# Side-chain swaps in a minibinder against acylphosphatase

The target is an acylphosphatase from Alphaproteobacteria, a small enzyme that hydrolyses acyl phosphates.

Target sequence: MKSVHVIISGRVQGVWFRAWTQKKAMALGLTGWVKNRPDGKVEALFSGPTDQVETMLKNCQKGPPLARVDSIEQSPADAPESSEFSLLRPD

The starting design is an 89-residue minibinder: DDMSEEEKLETIKRIREELIMNGFDPELTSILIDLLLNKGMSSKSIRSVRRLFREMDAVQDTPLPPYYKKLRAENLLKRHIRRNFGYNF

In silico complex, binder last:
């Protein structure tokens, strides 16, 4: 089991990134969340089996169609409270 | 034109998959894809879908229930087809 917090940079907002992330993460059986940041980046938490988290991170390198992912910053995180994968609104 | 023919085809295929995955009306999806392949297979036409996706992404930030978010997004898709390709339903 692995929980990773990520910050995704590039042309990643306004390309339907959050909906894409939720669908892909749910298909891999992951929990967590995804949201848009005020600085134009996408922020997410992926939690689940280590190999599925690693697969999700590889998927994020490509992103949805018309996205351009320039970098993904990762850090360790605590597991989320929920067993869902939520699409969060920006604060 | 900054995309190769291979890149255009792959991008159109991925757009189709994204629309299907999100449960849009299959007829609307098929119309857009056919237009991209047959009447507008250019980097410009494919990139115009960015504007559509930007608008759809903005719908996700509205306080609407999921059904109404999807309905609004489908209306945006319909308008995109009409305006960018001159298509009459």
């Amino acid at each position: 089991m692995k929980s990773v917090h990520v910050i995704i940079s590039g042309r990643v907002q306004g390309v339907w990134f959050r909906a894409w992330t939720q669908k892909k993460a749910m298909a891999l059986g992951l929990t967590g969340w995804v949201k848009n940041r005020p600085d134009g980046k996408v922020e997410a938490l992926f939690s689940g089996p280590t190999d599925q988290v690693e697969t999700m991170l590889k998927n994020c390198q490509k992103g949805p169609p018309l996205a351009r992912v320039d970098s993904i910053e990762q850090s360790p995180a605590d597991a989320p409270e929920s067993s869902e994968f939520s699409l969060l609104r920006p604060d | 034109d900054d995309m190769s023919e291979e890149e255009k085809l792959e991008t159109i295929k991925r757009i189709r998959e994204e629309l299907i995955m999100n449960g849009f009306d299959p007829e609307l999806t098929s119309i857009l894809i056919d237009l991209l392949l047959n009447k507008g297979m250019s980097s410009k036409s494919i990139r115009s879908v960015r504007r559509l996706f930007r608008e759809m992404d903005a719908v996700q930030d509205t306080p609407l229930p999921p059904y109404y978010k999807k309905l609004r997004a489908e209306n945006l898709l319909k308008r995109h087809i009409r305006r960018n390709f001159g298509y009459n339903f």

The site on the target centres on two loops, one carrying G14, V15 and W16 and the other G63, P64, P65 and L66. Around this largely nonpolar patch lie the positively charged target residues R11, R18, K23, K62 and R89. The binder faces the site mainly with helices 1 and 3.

All structures and outcomes here are computed predictions, plausible but untested by experiment. Each mutant is made from, and compared with, the working design, meaning the best design so far.

## Mutant 1: Q60N

Might Q60N make this a weaker binder?

Result: Not weaker, just about equivalent in the prediction. Q60, on binder helix 3, rests against target L87, and the shorter asparagine does the same. Binder R50 also picks up a contact with target V15, to no evident benefit. Either amide seems to serve, and the working design keeps Q60.

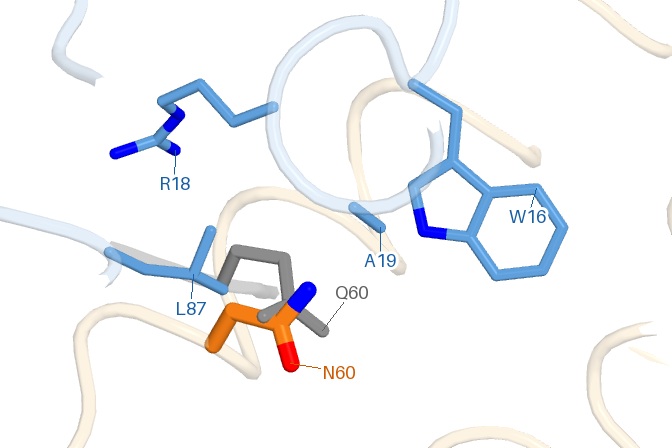
Q60N near target W16, R18, A19 and L87, with the old side chain in gray, the new one in orange and target residues in blue. These views use one predicted model apiece and draw its polar contacts as dashes; the description keeps to bonds found in a majority of the models.

## Mutant 2: I15T

Does I15T sacrifice binding strength?

Result: Yes, predicted strength is sacrificed. I15, on binder helix 1, lies against target P65, whereas the threonine mutant cannot be placed reliably on the target. A smaller, more polar side chain probably makes a poorer partner for the nonpolar proline ring. I15 stays.

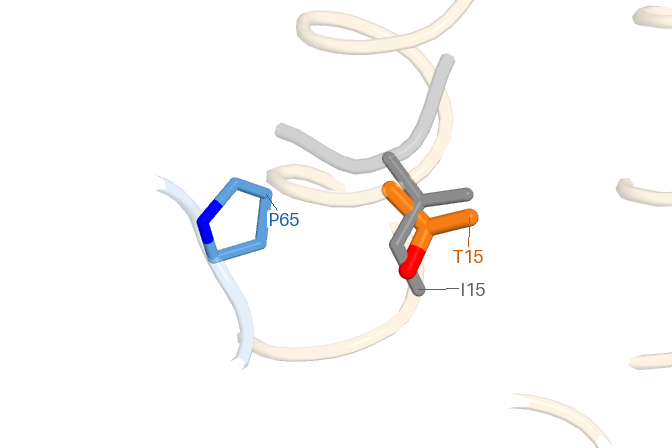
I15T beside target P65.

## Mutant 3: E18K

Would E18K make the binder better?

Result: Probably not; it looks worse. E18, on binder helix 1, sits among target W16, W20 and P65. With lysine there, no dependable bound arrangement emerges. A long, positive side chain may be ill suited to a site already ringed with positive charge. The swap is dropped.

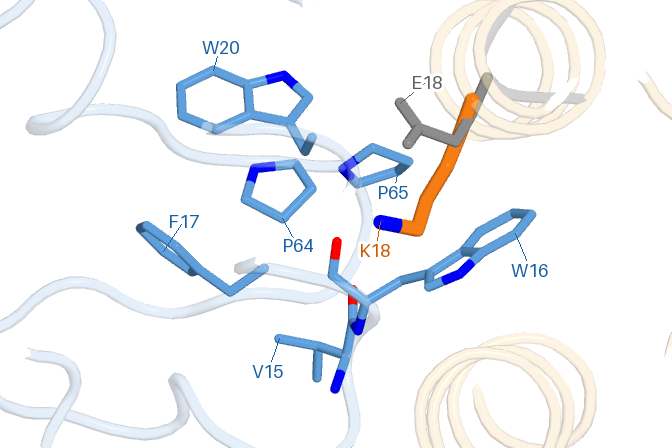
E18K laid onto the earlier design's pose, with target V15, W16, F17, W20, P64 and P65.

## Mutant 4: E18D

Does E18D improve binding, or is it a liability?

Result: It improves predicted binding by a wide margin. Aspartate keeps the contacts with target W16 and P65 but no longer reaches W20. Elsewhere, binder N22 meets target K23, and binder R50 leaves target L66.

The charge is unchanged and the side chain is one carbon shorter, so a plausible reading is that it fits more easily between the target's loops. E18D enters the working design.

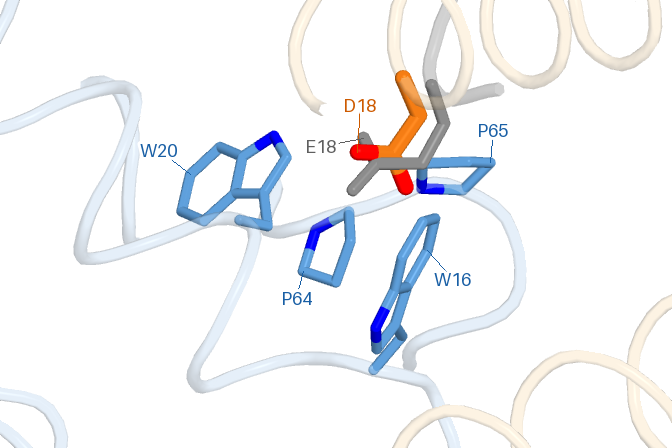
E18D among target W16, W20, P64 and P65.

## Mutant 5: Q60M

Could Q60M weaken the interaction with the target?

Result: Yes, it is expected to weaken it. Binder Q60 touches target L87, and methionine extends that contact to target R18 and A19. The added contacts do not explain the decline, though the tolerance for asparagine hints that this position prefers a polar group. Q60 stays.

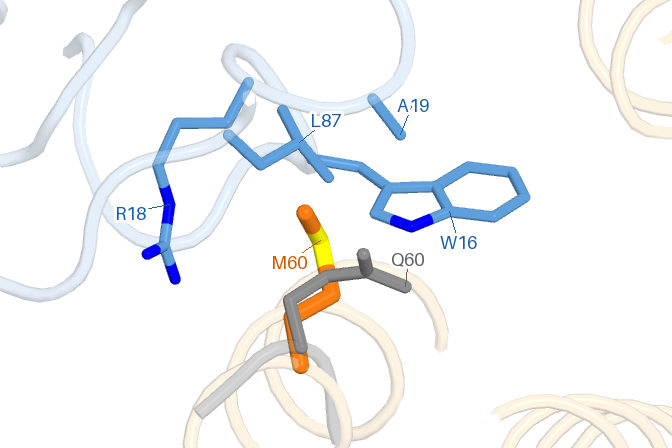
Q60M near target W16, R18, A19 and L87.

## Mutant 6: R50L

Might R50L make this a weaker binder?

Result: Yes, a far weaker one in the prediction. R50, on binder helix 3, lies against target R11 despite their like charges. Leucine removes that apparent repulsion, yet leaves the binder without a convincing placement. The arginine's reach or polarity may matter more than the cost of its charge, and R50 is kept.

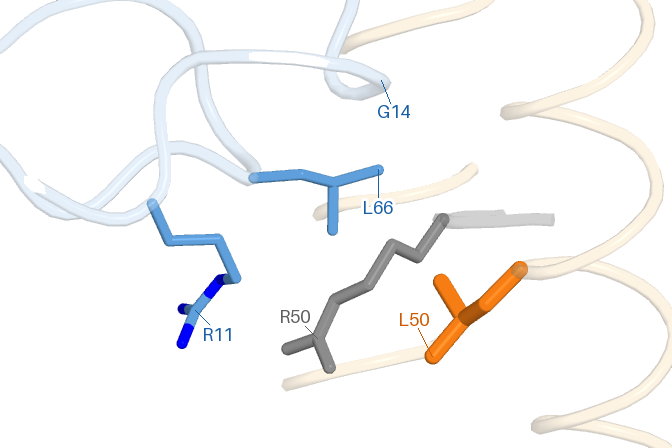
R50L with target R11, G14 and L66.

## Mutant 7: E10K

Does E10K sacrifice binding strength?

Result: Yes, computed strength falls. E10, on binder helix 1, only grazes target K62, and lysine puts a like charge beside that residue. Binder R14 no longer holds its own charge near target K62, and binder R50 loses its packing against target R11. Repulsion at the rim may unsettle the interface more widely. E10 stays.

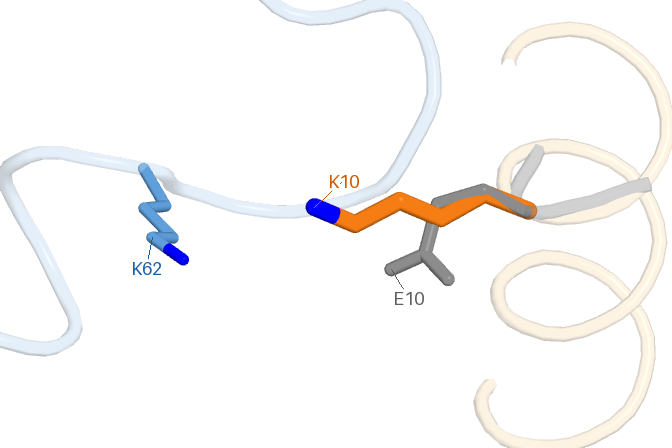
E10K beside target K62.

## Mutant 8: N22E

Would N22E make the binder better?

Result: Probably not; it looks much worse. N22, on binder helix 1, contacts target W16 and K23, while the glutamate mutant has no trustworthy bound structure. An acid could in principle pair with the lysine, but its extra length and charge may be hard to accommodate against the tryptophan. N22 is retained.

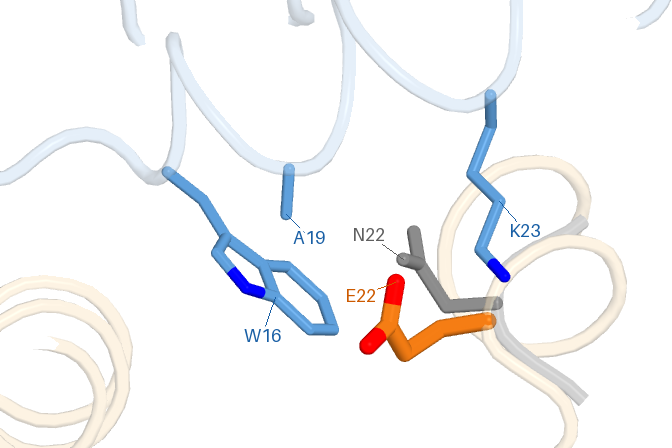
N22E near target W16, A19 and K23.

## Mutant 9: R14K

Does R14K improve binding, or is it a liability?

Result: It is predicted to be a serious liability. R14, on binder helix 1, lies along target K62 and P65, despite the lysine's like charge, and hydrogen bonds to the backbone of target G63. The new lysine keeps only the P65 contact.

Since the swap preserves charge, the loss probably reflects the reach and hydrogen bonding of arginine's flat guanidinium group. R14 stays.

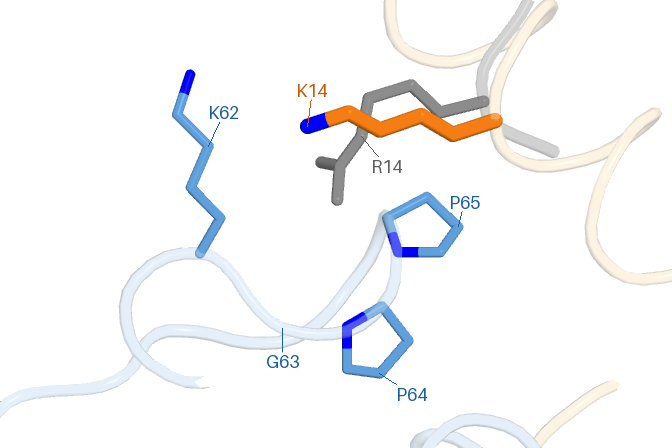
R14K with target K62, G63, P64 and P65.

## Mutant 10: P63E

Could P63E weaken the interaction with the target?

Result: Unlikely; it is predicted to strengthen it. P63, in a binder loop just past helix 3, hardly reaches target R89. Glutamate forms a salt bridge with that arginine, which likely accounts for the gain. P63E joins E18D in the working design.

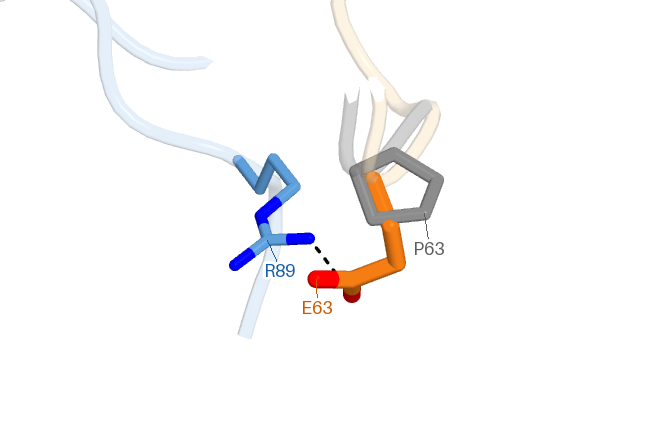
P63E beside target R89.

## Mutant 11: F53L

Might F53L leave the binder with a weaker hold on the target?

Result: Yes, a much weaker hold is predicted. F53, on binder helix 3, spans the target's central loops, touching V15, W16 and L66. With leucine, the binder's position becomes uncertain. Leucine is also hydrophobic, so the missing feature is probably the size and flat face of the ring. F53 is kept.

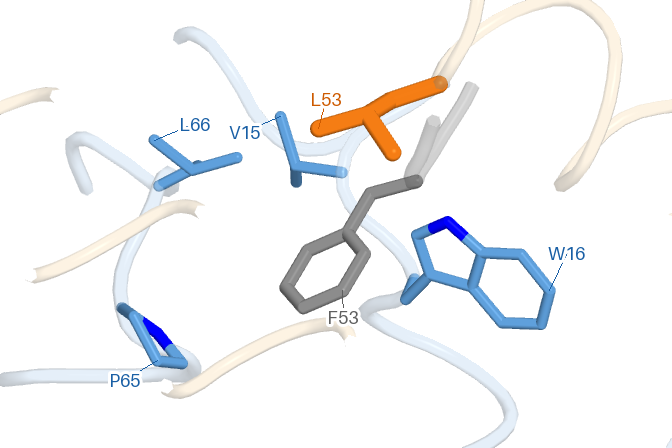
F53L among target V15, W16, P65 and L66.

## Mutant 12: D18Q

Does D18Q sacrifice binding strength?

Result: Yes, a great deal of modelled strength is lost. Like binder D18, glutamine touches target W16 and P65, and it also reaches L66. The contacts of helix 1 shift around it: binder I15 meets target L66, and binder E17 meets target P65. Binder R14 leaves target K62 and moves its hydrogen bond from the backbone of target G63 to that of P65.

The longer, neutral side chain seems to push the helix into a less favorable seating. D18, the shortest residue tried here, stays.

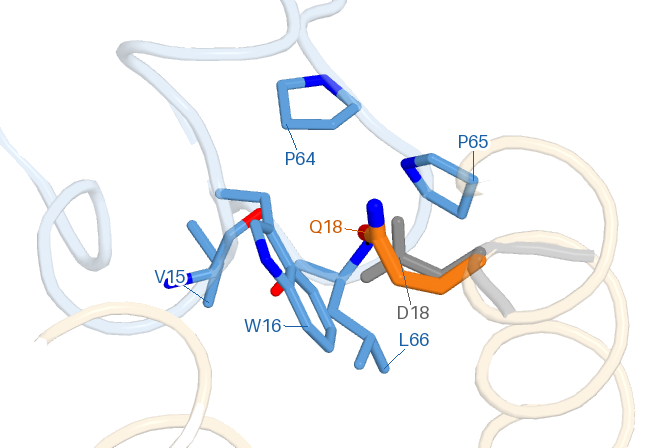
D18Q with the old binder laid onto the new pose, showing target V15, W16, P64, P65 and L66.

## Mutant 13: M56L

Would M56L make the binder better?

Result: Probably, yes; predicted binding improves. M56, on binder helix 3, leans on target W16, and so does leucine, so the contacts alone do not explain the gain. The branched, less flexible leucine may give up less freedom when it settles against the indole ring. M56L is carried forward.

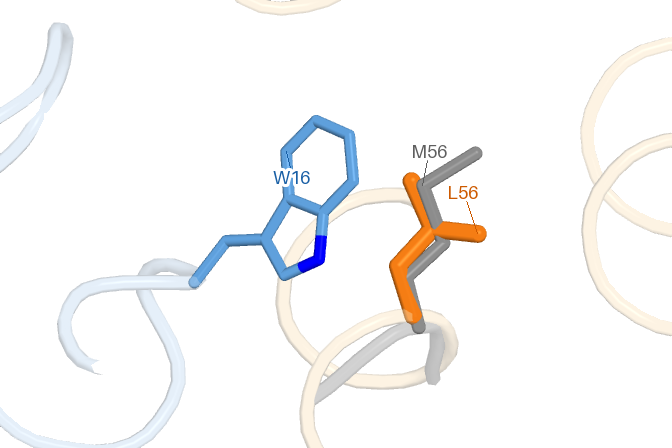
M56L beside target W16.

## Mutant 14: I15M

Does I15M improve binding, or is it a liability?

Result: It is a large liability in the prediction. Methionine preserves the contact of binder I15 with target P65, but binder F53 loses its own contact with that proline. Together with I15T, this suggests that the position needs both the nonpolar character and the compact shape of isoleucine. I15 remains.

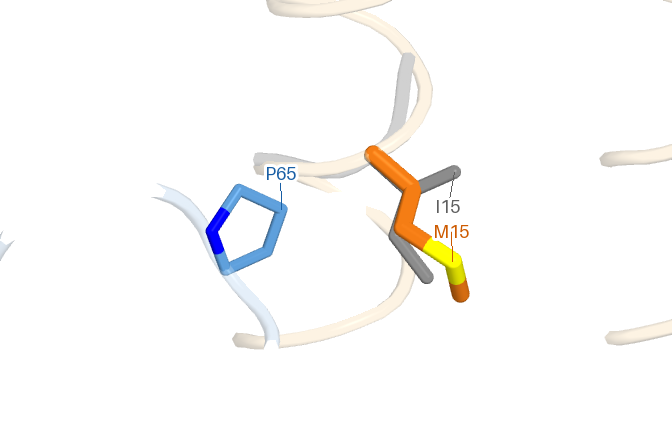
I15M beside target P65.

## Mutant 15: R14K

Could R14K weaken the interaction now that the working design includes M56L/P63E?

Result: Yes, it is again expected to weaken it sharply. Lysine still touches target P65 but lacks the arginine's contact with target K62 and its hydrogen bond to the G63 backbone. The gains elsewhere apparently do not make these dispensable, and binder R14 stays.

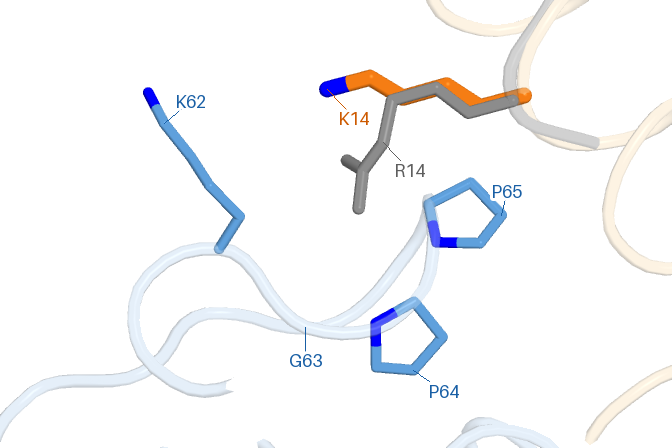
R14K near target K62, G63, P64 and P65.

## Mutant 16: E10Q

Might E10Q make this a weaker binder?

Result: Not weaker; the two are modelled as roughly equivalent. Binder E10 brushes target K62, while glutamine makes no lasting contact with the target. Set beside E10K, this suggests that losing the negative charge is harmless, whereas adding a positive one is costly. The working design keeps E10.

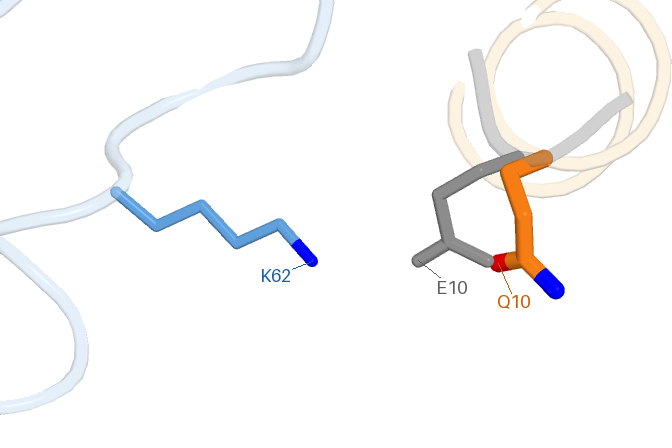
E10Q with target K62.

## Mutant 17: F53V

Does F53V sacrifice binding strength?

Result: Yes, predicted strength drops steeply. Binder F53 touches target V15, W16, P65 and L66, but valine reaches only V15 and L66. Binder D18 also loses target P65, and binder V49 loses target L66. A new hydrogen bond from binder D57 to the backbone of target W16 does not compensate.

As with leucine, a smaller aliphatic group seems unable to fill the ring's place. F53 stays.

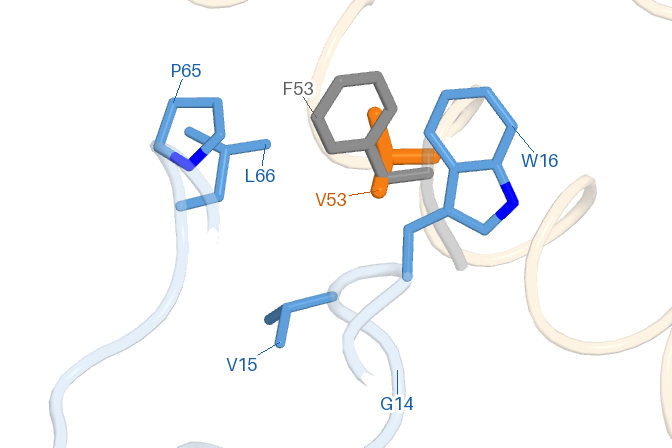
F53V among target G14, V15, W16, P65 and L66.

## The final design: E18D/M56L/P63E

The best design overall carries E18D/M56L/P63E. It is predicted to bind far better than the starting design, and its interface is modelled with confidence.

Final sequence: DDMSEEEKLETIKRIREDLIMNGFDPELTSILIDLLLNKGMSSKSIRSVRRLFRELDAVQDTELPPYYKKLRAENLLKRHIRRNFGYNF

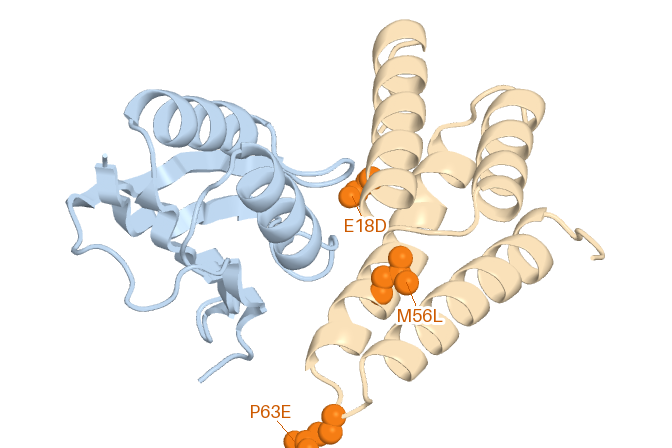
The final complex, with the target in pale blue, the binder in pale orange and the E18D/M56L/P63E side chains as orange spheres.

## What this target wants from a binder

The predictions favor a close fit around target W16 and P65. On the binder, that means a large aromatic ring at 53, isoleucine at 15, leucine at 56, a short acidic side chain at 18 and asparagine over glutamate at 22. They also favor arginine at binder position 14, where it bonds to the target backbone, and at 50, even though both sit near like charges.

At the rim, they favor glutamate at binder position 63, paired with target R89. Binder D57 and D61 form similar salt bridges with target R18, though no swap tests them. Binder position 60 accepts either amide, and position 10 accepts glutamate or glutamine.

The binder changes that the predictions disfavor are lysine at 10, 14 or 18, longer side chains at 18, smaller ones at 53, threonine or methionine at 15, and the nonpolar replacements tried at 50 and 60. Against this target, the right shape appears to matter more than extra contacts or general chemical resemblance.